Designing a nanobody against NATD1

The starting design is a nanobody of 112 residues, modelled against the C-terminal region of the protein NATD1.

Target: MAHSVLDSMDPSSSIRVEHDRKRRQFSVRLNGCHDRAVLLYEYVGKKTVDLQHTEVPDAFRGRGIAKHLAKAAMDFVVEEDLKAHLTCWYIQKYVKENPLPQYLERLQP

Starting nanobody: EVQLVESGGGLVQAGGSLRLSCVASGIDIELDFMAWYRQPPGNERDWVATIIGPYVSYADSVKGRFTVSRDNAKNTLYLQMNSLEPEDTATYYCWDFDNQIWGQGTLVTVSS

Here is the predicted structure of the unmutated complex.
Amino acid sequence: MAHSVLDSMDPSSSIRVEHDRKRRQFSVRLNGCHDRAVLLYEYVGKKTVDLQHTEVPDAFRGRGIAKHLAKAAMDFVVEEDLKAHLTCWYIQKYVKENPLPQYLERLQP
Amino acid sequence: EVQLVESGGGLVQAGGSLRLSCVASGIDIELDFMAWYRQPPGNERDWVATIIGPYVSYADSVKGRFTVSRDNAKNTLYLQMNSLEPEDTATYYCWDFDNQIWGQGTLVTVSS
Repeated sequence: MAHSVLDSMDPSSSIRVEHDRKRRQFSVRLNGCHDRAVLLYEYVGKKTVDLQHTEVPDAFRGRGIAKHLAKAAMDFVVEEDLKAHLTCWYIQKYVKENPLPQYLERLQP
Repeated sequence: EVQLVESGGGLVQAGGSLRLSCVASGIDIELDFMAWYRQPPGNERDWVATIIGPYVSYADSVKGRFTVSRDNAKNTLYLQMNSLEPEDTATYYCWDFDNQIWGQGTLVTVSS
């Protein structure tokens, strides 16, 4: 097996979310695919972010990738002691389905 | 049209109690993700409490003193505020996450 194929067979089979702080994005890359699923955010205040846009290419759909991106973003908000506007429809949906107190206290309508 | 109208604010002495109402029209709030926020004078809005279906969560600063309830027959969300402190002085807002709207707010002033 080629080295790159073995990398795609990670025993956890978990979706791995990368966080690029300079680009202010979370992303997931599928093995053998150049495209990425992304969630974009911007700082709109000293300790406030706007979770703005989630884009999941068709090839990534049906694998729960948007859910993993939203979780990573909300966990980041909690870990960094931030407040969050939820512009992105999918993140609004994610929080409604996972109404953890640590998420709820940090929402900014 | 969906509307939220808050009422019940006023002047109360520290240690007192007050009940705020949020009357909804154009929607059935029984299952909605709704929240109470407050904005102290000169400050940003702070989260107070959230209700989603039967579940209620509170900010640490109000736990044990504030209670959220819902009267489905009147399509009304309540915030019962007990043991009020001057730090509770704020304009209180009701927010419906599912419909992305809030009301005009109701002012609560707690005097020492």

Both chains are numbered sequentially, without an antibody numbering scheme. All structures and changes in binding are computed, not measured.

The binder's Phe33 (CDR1) rests on the target's helical Lys96 and Leu104, and Asp98 (CDR3) forms a salt bridge with that lysine. Thr50 and Ile52 (CDR2) meet target Leu104 and Pro99, respectively. In CDR3, Phe97 lies against target Leu86 and Gln92, and Trp95 against the terminal Pro109. The framework also participates: Tyr37 and Trp102 flank Pro109, Tyr37 hydrogen-bonds to the target's Leu107 backbone, and Trp47 covers its Leu104 and Glu105.

Trial 1. F33G, S57G, W95E and F97Y replace the aromatics on target Lys96, Leu104, Pro109, Leu86 and Gln92, plus a CDR2 serine grazing Pro101 and Leu104. The binder's predicted hold is far weaker. No reliable pose emerges. Removing two large rings probably costs too much nonpolar surface.

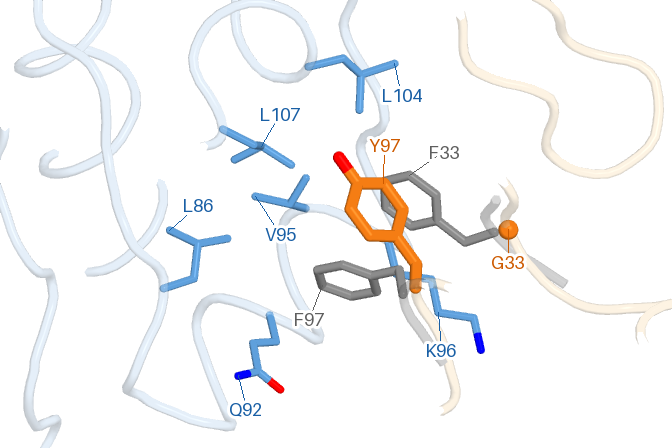
F97Y and F33G overlaid on the earlier pose near target Gln92, Lys96 and Leu104, with old side chains gray, new ones orange and target residues blue. Here and below, any dashes link polar atoms that lie close in one sampled model; the text goes by what most predictions agree on, which may be fewer bonds.

Trial 2. F33Y adds a hydroxyl to the ring on target Lys96 and Leu104, while S57A removes one near Pro101. The predicted advantage lies heavily with the starting design. The variant cannot be placed confidently. Position 33 may have no room or partner for a hydroxyl, although S57A could also contribute.

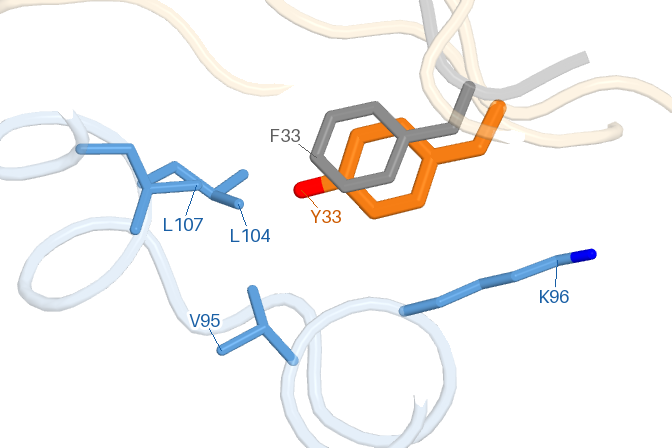
F33Y beside target Val95, Lys96, Leu104 and Leu107.

Trial 3. F33P and F97Y alter the rings facing target Lys96 and Leu104, and Leu86 and Gln92, respectively. The variant is predicted to lose much of its affinity. Its pose is uncertain. Proline has little reach and no backbone NH, so it may both leave a gap and distort CDR1.

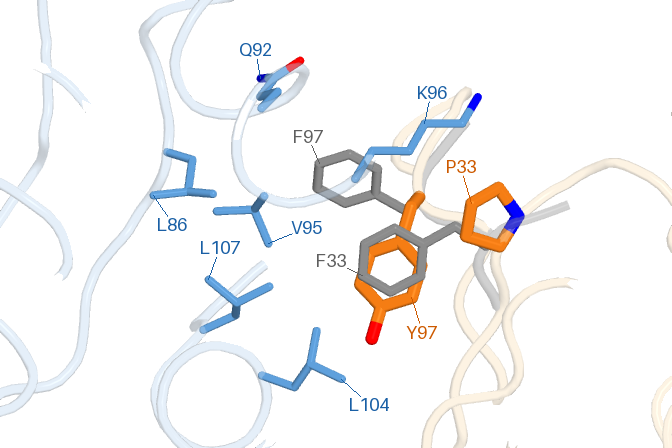
F97Y and F33P overlaid on the earlier pose near target Gln92, Lys96 and Leu104.

Trial 4. T50I, S57V, W95M and Q100V change residues on target Leu104 and Pro109 and the light contacts near Pro101 and Gln92. Adding them should make binding weaker. Without a dependable pose the cause is unclear, but favoring aliphatic side chains is evidently not enough.

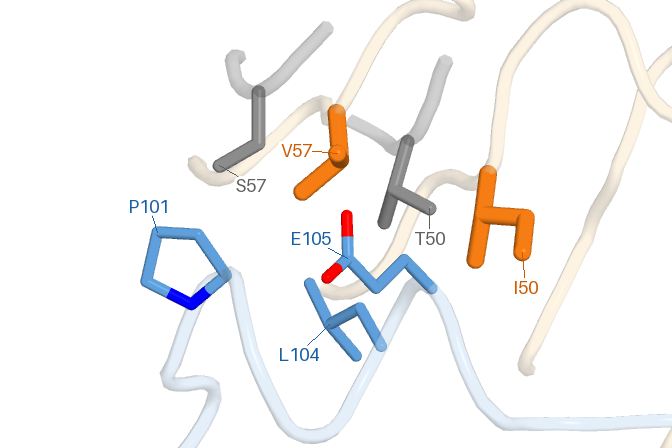
S57V and T50I near target Pro101, Leu104 and Glu105.

Trial 5. F33D, I52L, F97Y and Q100I replace residues on the target's Lys96 and Leu104, Pro99, and Leu86 and Gln92. The modelled hold is much weaker. No convincing placement is found. Aspartate might seem a partner for lysine, but burying its charge beside leucine is likely costly.

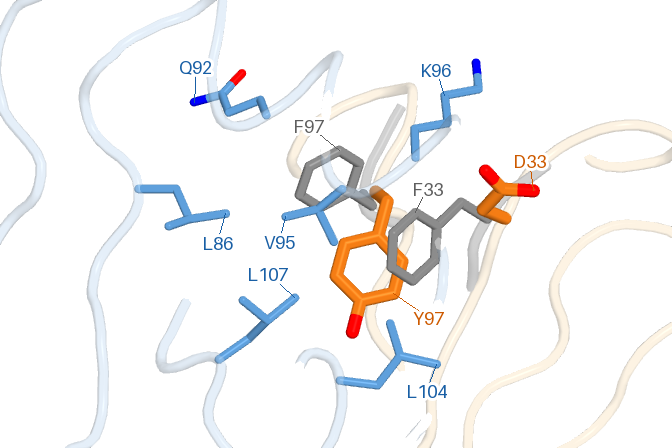
F97Y and F33D overlaid on the earlier pose near target Gln92, Lys96 and Leu104.

Trial 6. S57V replaces the serine grazing target Pro101 and Leu104, and F97Y extends the ring on Leu86 and Gln92. The predicted advantage goes to the variant by a large margin, making it the best design so far. Val57 now packs against Pro101 and Leu104, a nonpolar patch suited to its methyl groups. Tyr97 reaches target Leu107 and Pro109, and both its backbone and the binder's Gln100 hydrogen-bond to Gln92. Each substitution appeared in earlier losses, where accompanying changes may have masked a benefit.

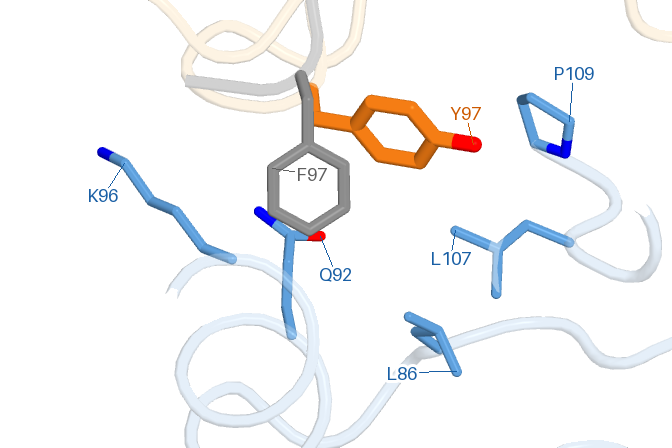
F97Y among target Leu86, Gln92, Lys96, Leu107 and Pro109.

Trial 7. W95M replaces the ring on target Pro109, and Q100Y the amide bonded to Gln92. The variant loses predicted affinity. Met95 still meets Pro109, but Tyr100 only brushes the target, and Tyr97 loses its hold on Gln92. Disruption of these polar contacts is a plausible cause.

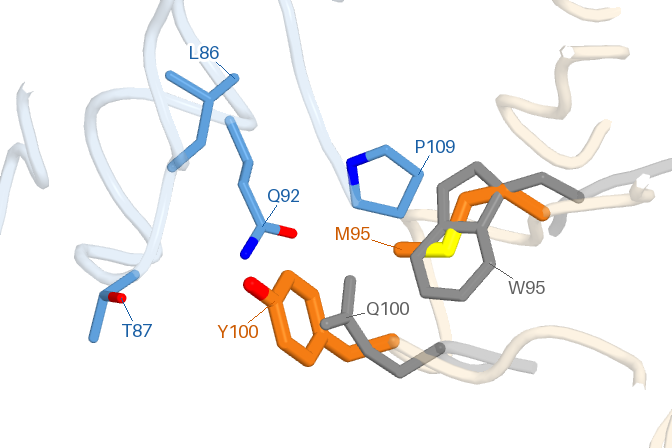
Q100Y and W95M near target Leu86, Thr87, Gln92 and Pro109.

Trial 8. I52A shortens the side chain on target Lys96 and Pro99, while Q100D puts a charge in place of the amide bonded to Gln92. Binding is expected to weaken. The binder shifts, Ala52 meets Leu104 instead, and both hydrogen bonds to Gln92 disappear. New ones form elsewhere, apparently without compensating.

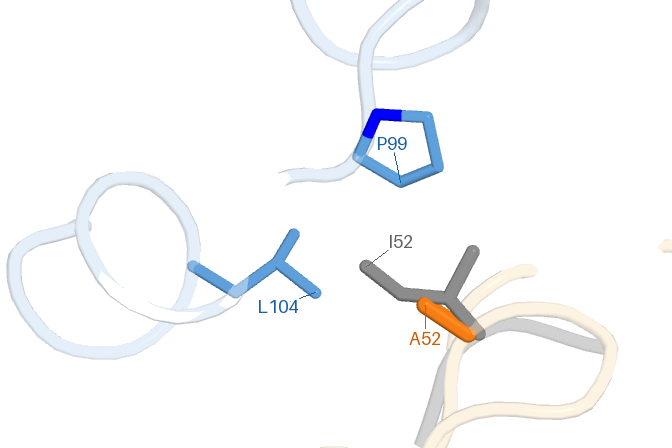
I52A near target Pro99 and Leu104, with the old binder overlaid on the new pose.

Trial 9. I52P, V57W, W95L and Y97F change residues contacting target Lys96, Pro99, Pro101, Leu104, Gln92, Leu107 and Pro109. The predicted hold is far weaker. No trustworthy pose remains, and with both CDR2 and CDR3 reshaped, no single substitution can be blamed.

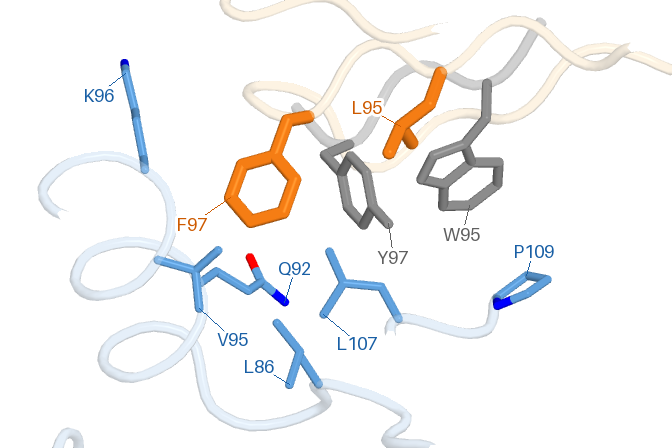
Y97F and W95L near target Gln92, Leu107 and Pro109.

Trial 10. F33Y alters the ring on target Gln92, Lys96 and Leu104, and D98Y replaces the salt-bridge partner of Lys96. The computed comparison strongly favors the best design so far. The variant finds no reliable placement. Two tyrosines may crowd the lysine while leaving its charge unpaired.

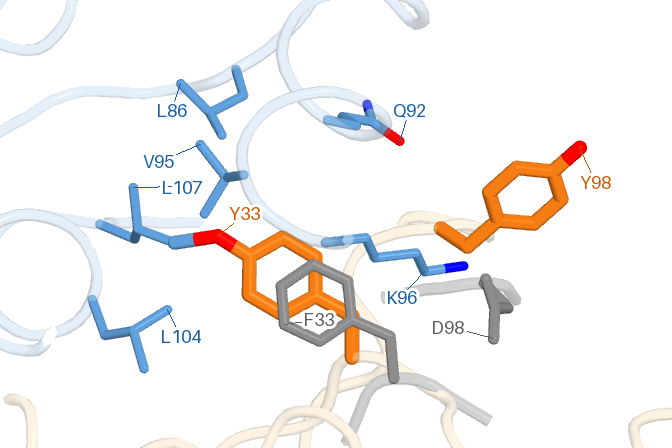
F33Y and D98Y around target Gln92, Lys96 and Leu104.

Trial 11. I52F enlarges the side chain on target Lys96 and Pro99, while Y55E replaces a CDR2 residue with no steady contact. The variant gains predicted affinity and becomes the best design so far. Phe52 reaches Leu104 as well, Glu55 skims Pro99, Pro101 and Leu104, and the backbone of binder Leu31 hydrogen-bonds to Lys96. Broader nonpolar coverage may help, though the two substitutions cannot be separated.

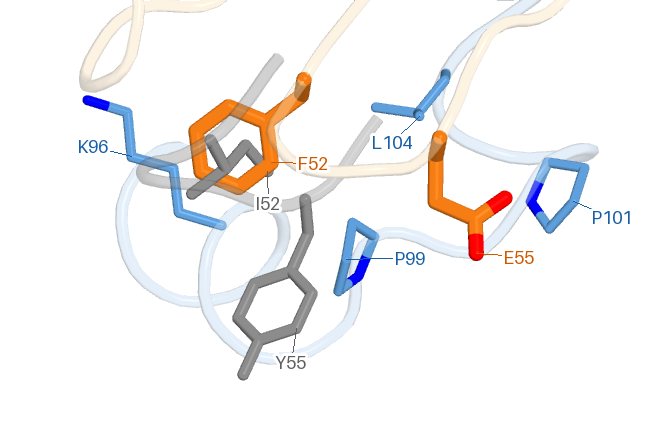
I52F and Y55E near target Lys96, Pro99, Pro101 and Leu104.

Trial 12. E30K reverses a CDR1 charge with no steady contact, and F33L replaces the ring now on target Val95, Lys96, Leu104 and Leu107. Adding them should make binding about the same, so neither is kept. Lys30 stays clear, while Leu33 retains Lys96 and Leu107. Tyr97 trades its hydrogen bond to the target's Leu86 backbone for one to Leu107. Position 33 seemingly need not be aromatic.

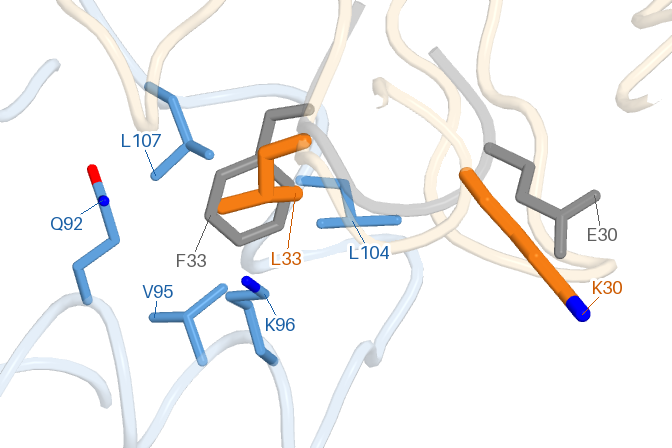
F33L and E30K, with target Val95, Lys96, Leu104 and Leu107.

Trial 13. F33T, F52W and D98V replace residues surrounding target Lys96, and Y97W the tyrosine bonded to Leu86. The binder's hold is predicted to be much weaker. The pose is unresolved. Bulky tryptophans and the missing acid are both possible causes, as is the small, polar threonine.

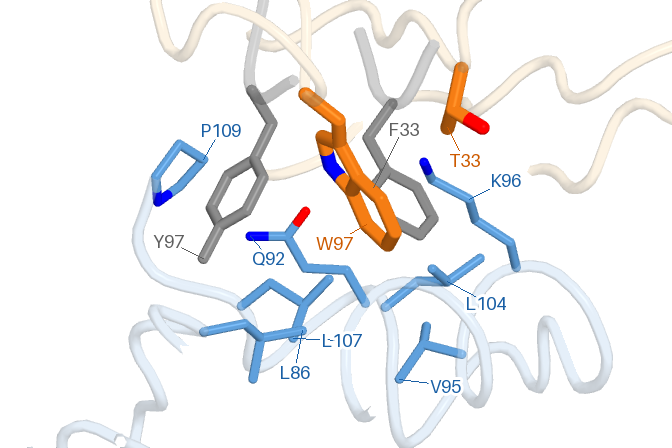
Y97W and F33T near target Leu86, Lys96, Leu104 and Leu107.

Trial 14. D32E lengthens a CDR1 acid grazing target Lys96, while F33L, F52V and Y97L shrink the rings around Lys96, Leu104 and Leu86. The predicted advantage stays with the best design so far. Glu32 still only grazes Lys96, Leu33 and Val52 both lose Leu104, and Leu97 settles on Gln92 and Lys96 with no hydrogen bond. Shrinking all three together probably sacrifices too much packing.

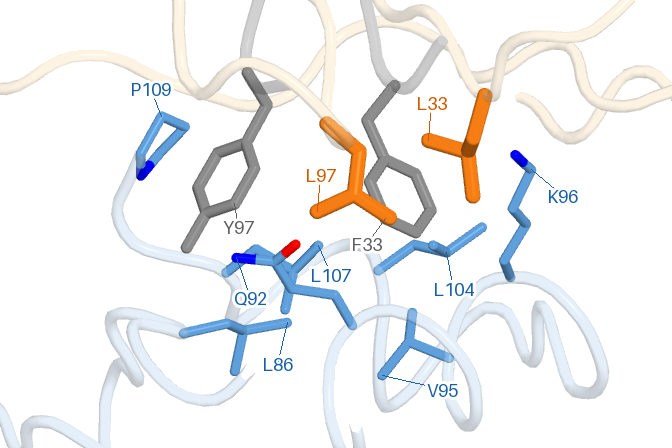
Y97L and F33L near target Leu86, Gln92, Lys96 and Leu104.

Trial 15. F33L replaces the ring spanning target Val95, Lys96, Leu104 and Leu107, and V57F enlarges the valine on Pro101, Leu104 and Glu105. The variant is computed to lose affinity. The binder moves, Leu33 makes only glancing contact, and Phe57 loses Glu105. Since F33L was tolerated in trial 12, the bulk at position 57 is the likelier cause.

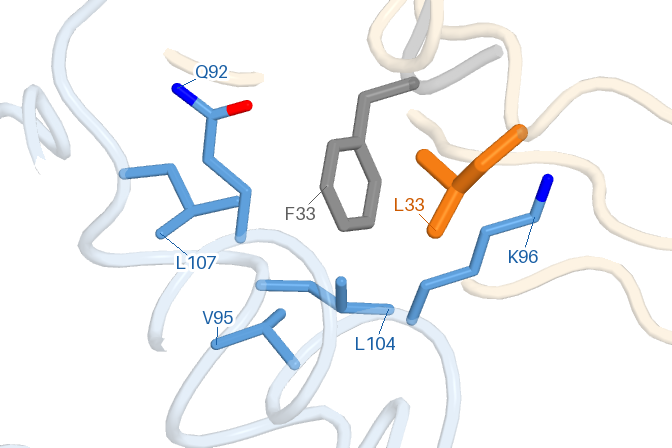
F33L near target Val95, Lys96, Leu104 and Leu107.

Trial 16. D32N neutralizes the acid grazing target Lys96, and F52Y adds a hydroxyl to the ring on Lys96, Pro99 and Leu104. Predicted binding is essentially no different, and neither is carried forward. Both residues keep their contacts, suggesting that this charge and this hydroxyl matter little.

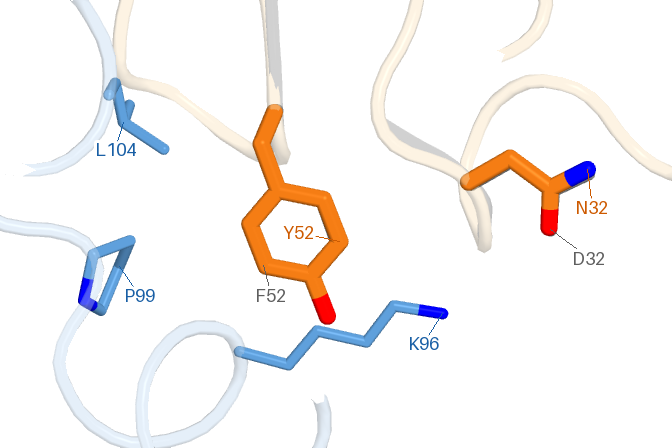
F52Y and D32N near target Lys96, Pro99 and Leu104.

Trial 17. F52G removes the side chain on target Lys96, Pro99 and Leu104, while D98T removes the acid paired with Lys96. The modelled hold is weaker. Gly52 and Thr98 make only faint contacts. The binder's Asp32 takes over the salt bridge, which apparently does not offset the losses.

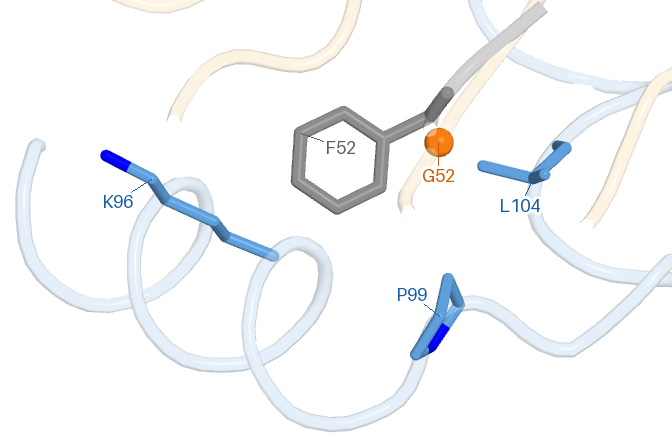
F52G near target Lys96, Pro99 and Leu104.

Trial 18. E30K changes a residue clear of the target, F33L and F52I replace the rings around target Lys96 and Leu104, and Q100A trims a glutamine now only brushing Pro109. The predicted advantage goes to the variant, which is kept. Lys30 and Ala100 make no steady contact, Leu33 rests on Lys96, and Ile52 preserves the phenylalanine's contacts. Thr50 regains Leu104, while Tyr97 leaves Leu86 to hydrogen-bond with Gln92 and Leu107. Comparison with trial 12 points to F52I, Q100A or both, perhaps by letting CDR3 settle differently.

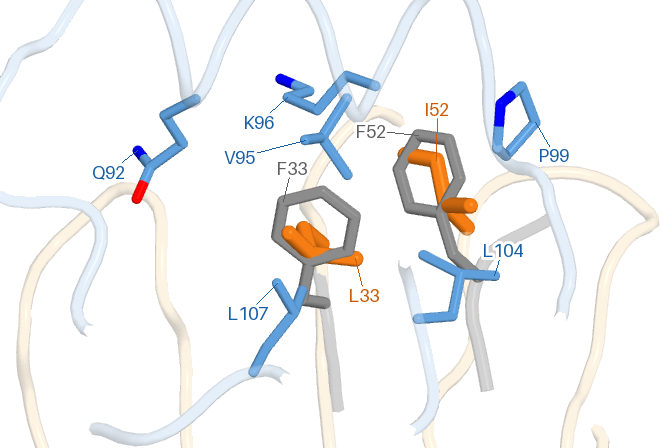
F33L and F52I near target Lys96, Pro99, Leu104 and Leu107.

This design is the best overall, with a confidently modelled interface and far stronger predicted binding than the start. It carries E30K, F33L, Y55E, S57V, F97Y and Q100A, with position 52 back to isoleucine.

Final nanobody: EVQLVESGGGLVQAGGSLRLSCVASGIDIKLDLMAWYRQPPGNERDWVATIIGPEVVYADSVKGRFTVSRDNAKNTLYLQMNSLEPEDTATYYCWDYDNAIWGQGTLVTVSS

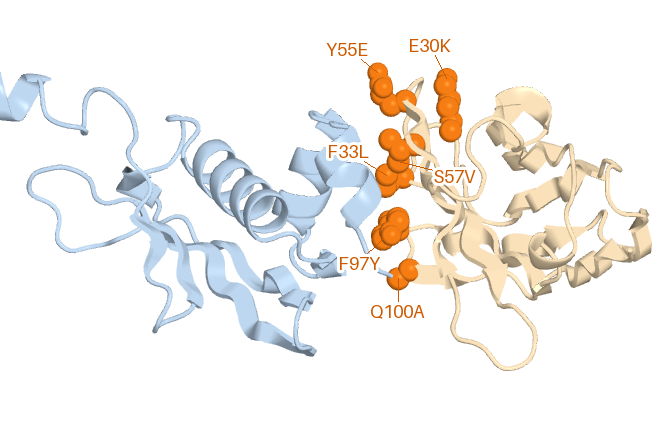
The final complex, with the target pale blue, the binder pale orange and side chains differing from the start as orange spheres.

The predictions favor a binder that surrounds the target's Lys96, with phenylalanine or leucine at position 33 against its aliphatic stem and Asp98 pairing with its charge. The neighboring patch of Pro99, Pro101 and Leu104 suits isoleucine, phenylalanine or tyrosine at binder position 52 and a compact valine at 57. At the target's tail, they favor Tyr97, which hydrogen-bonds to Gln92 and the Leu107 backbone, while Trp95, Tyr37 and Trp102 enclose Pro109.

They disfavor glycine, proline or polar residues at binder position 33, very small residues at 52, large rings at 57, and replacing Trp95 or Asp98. Because every substitution was tested in combination, these preferences remain inferences.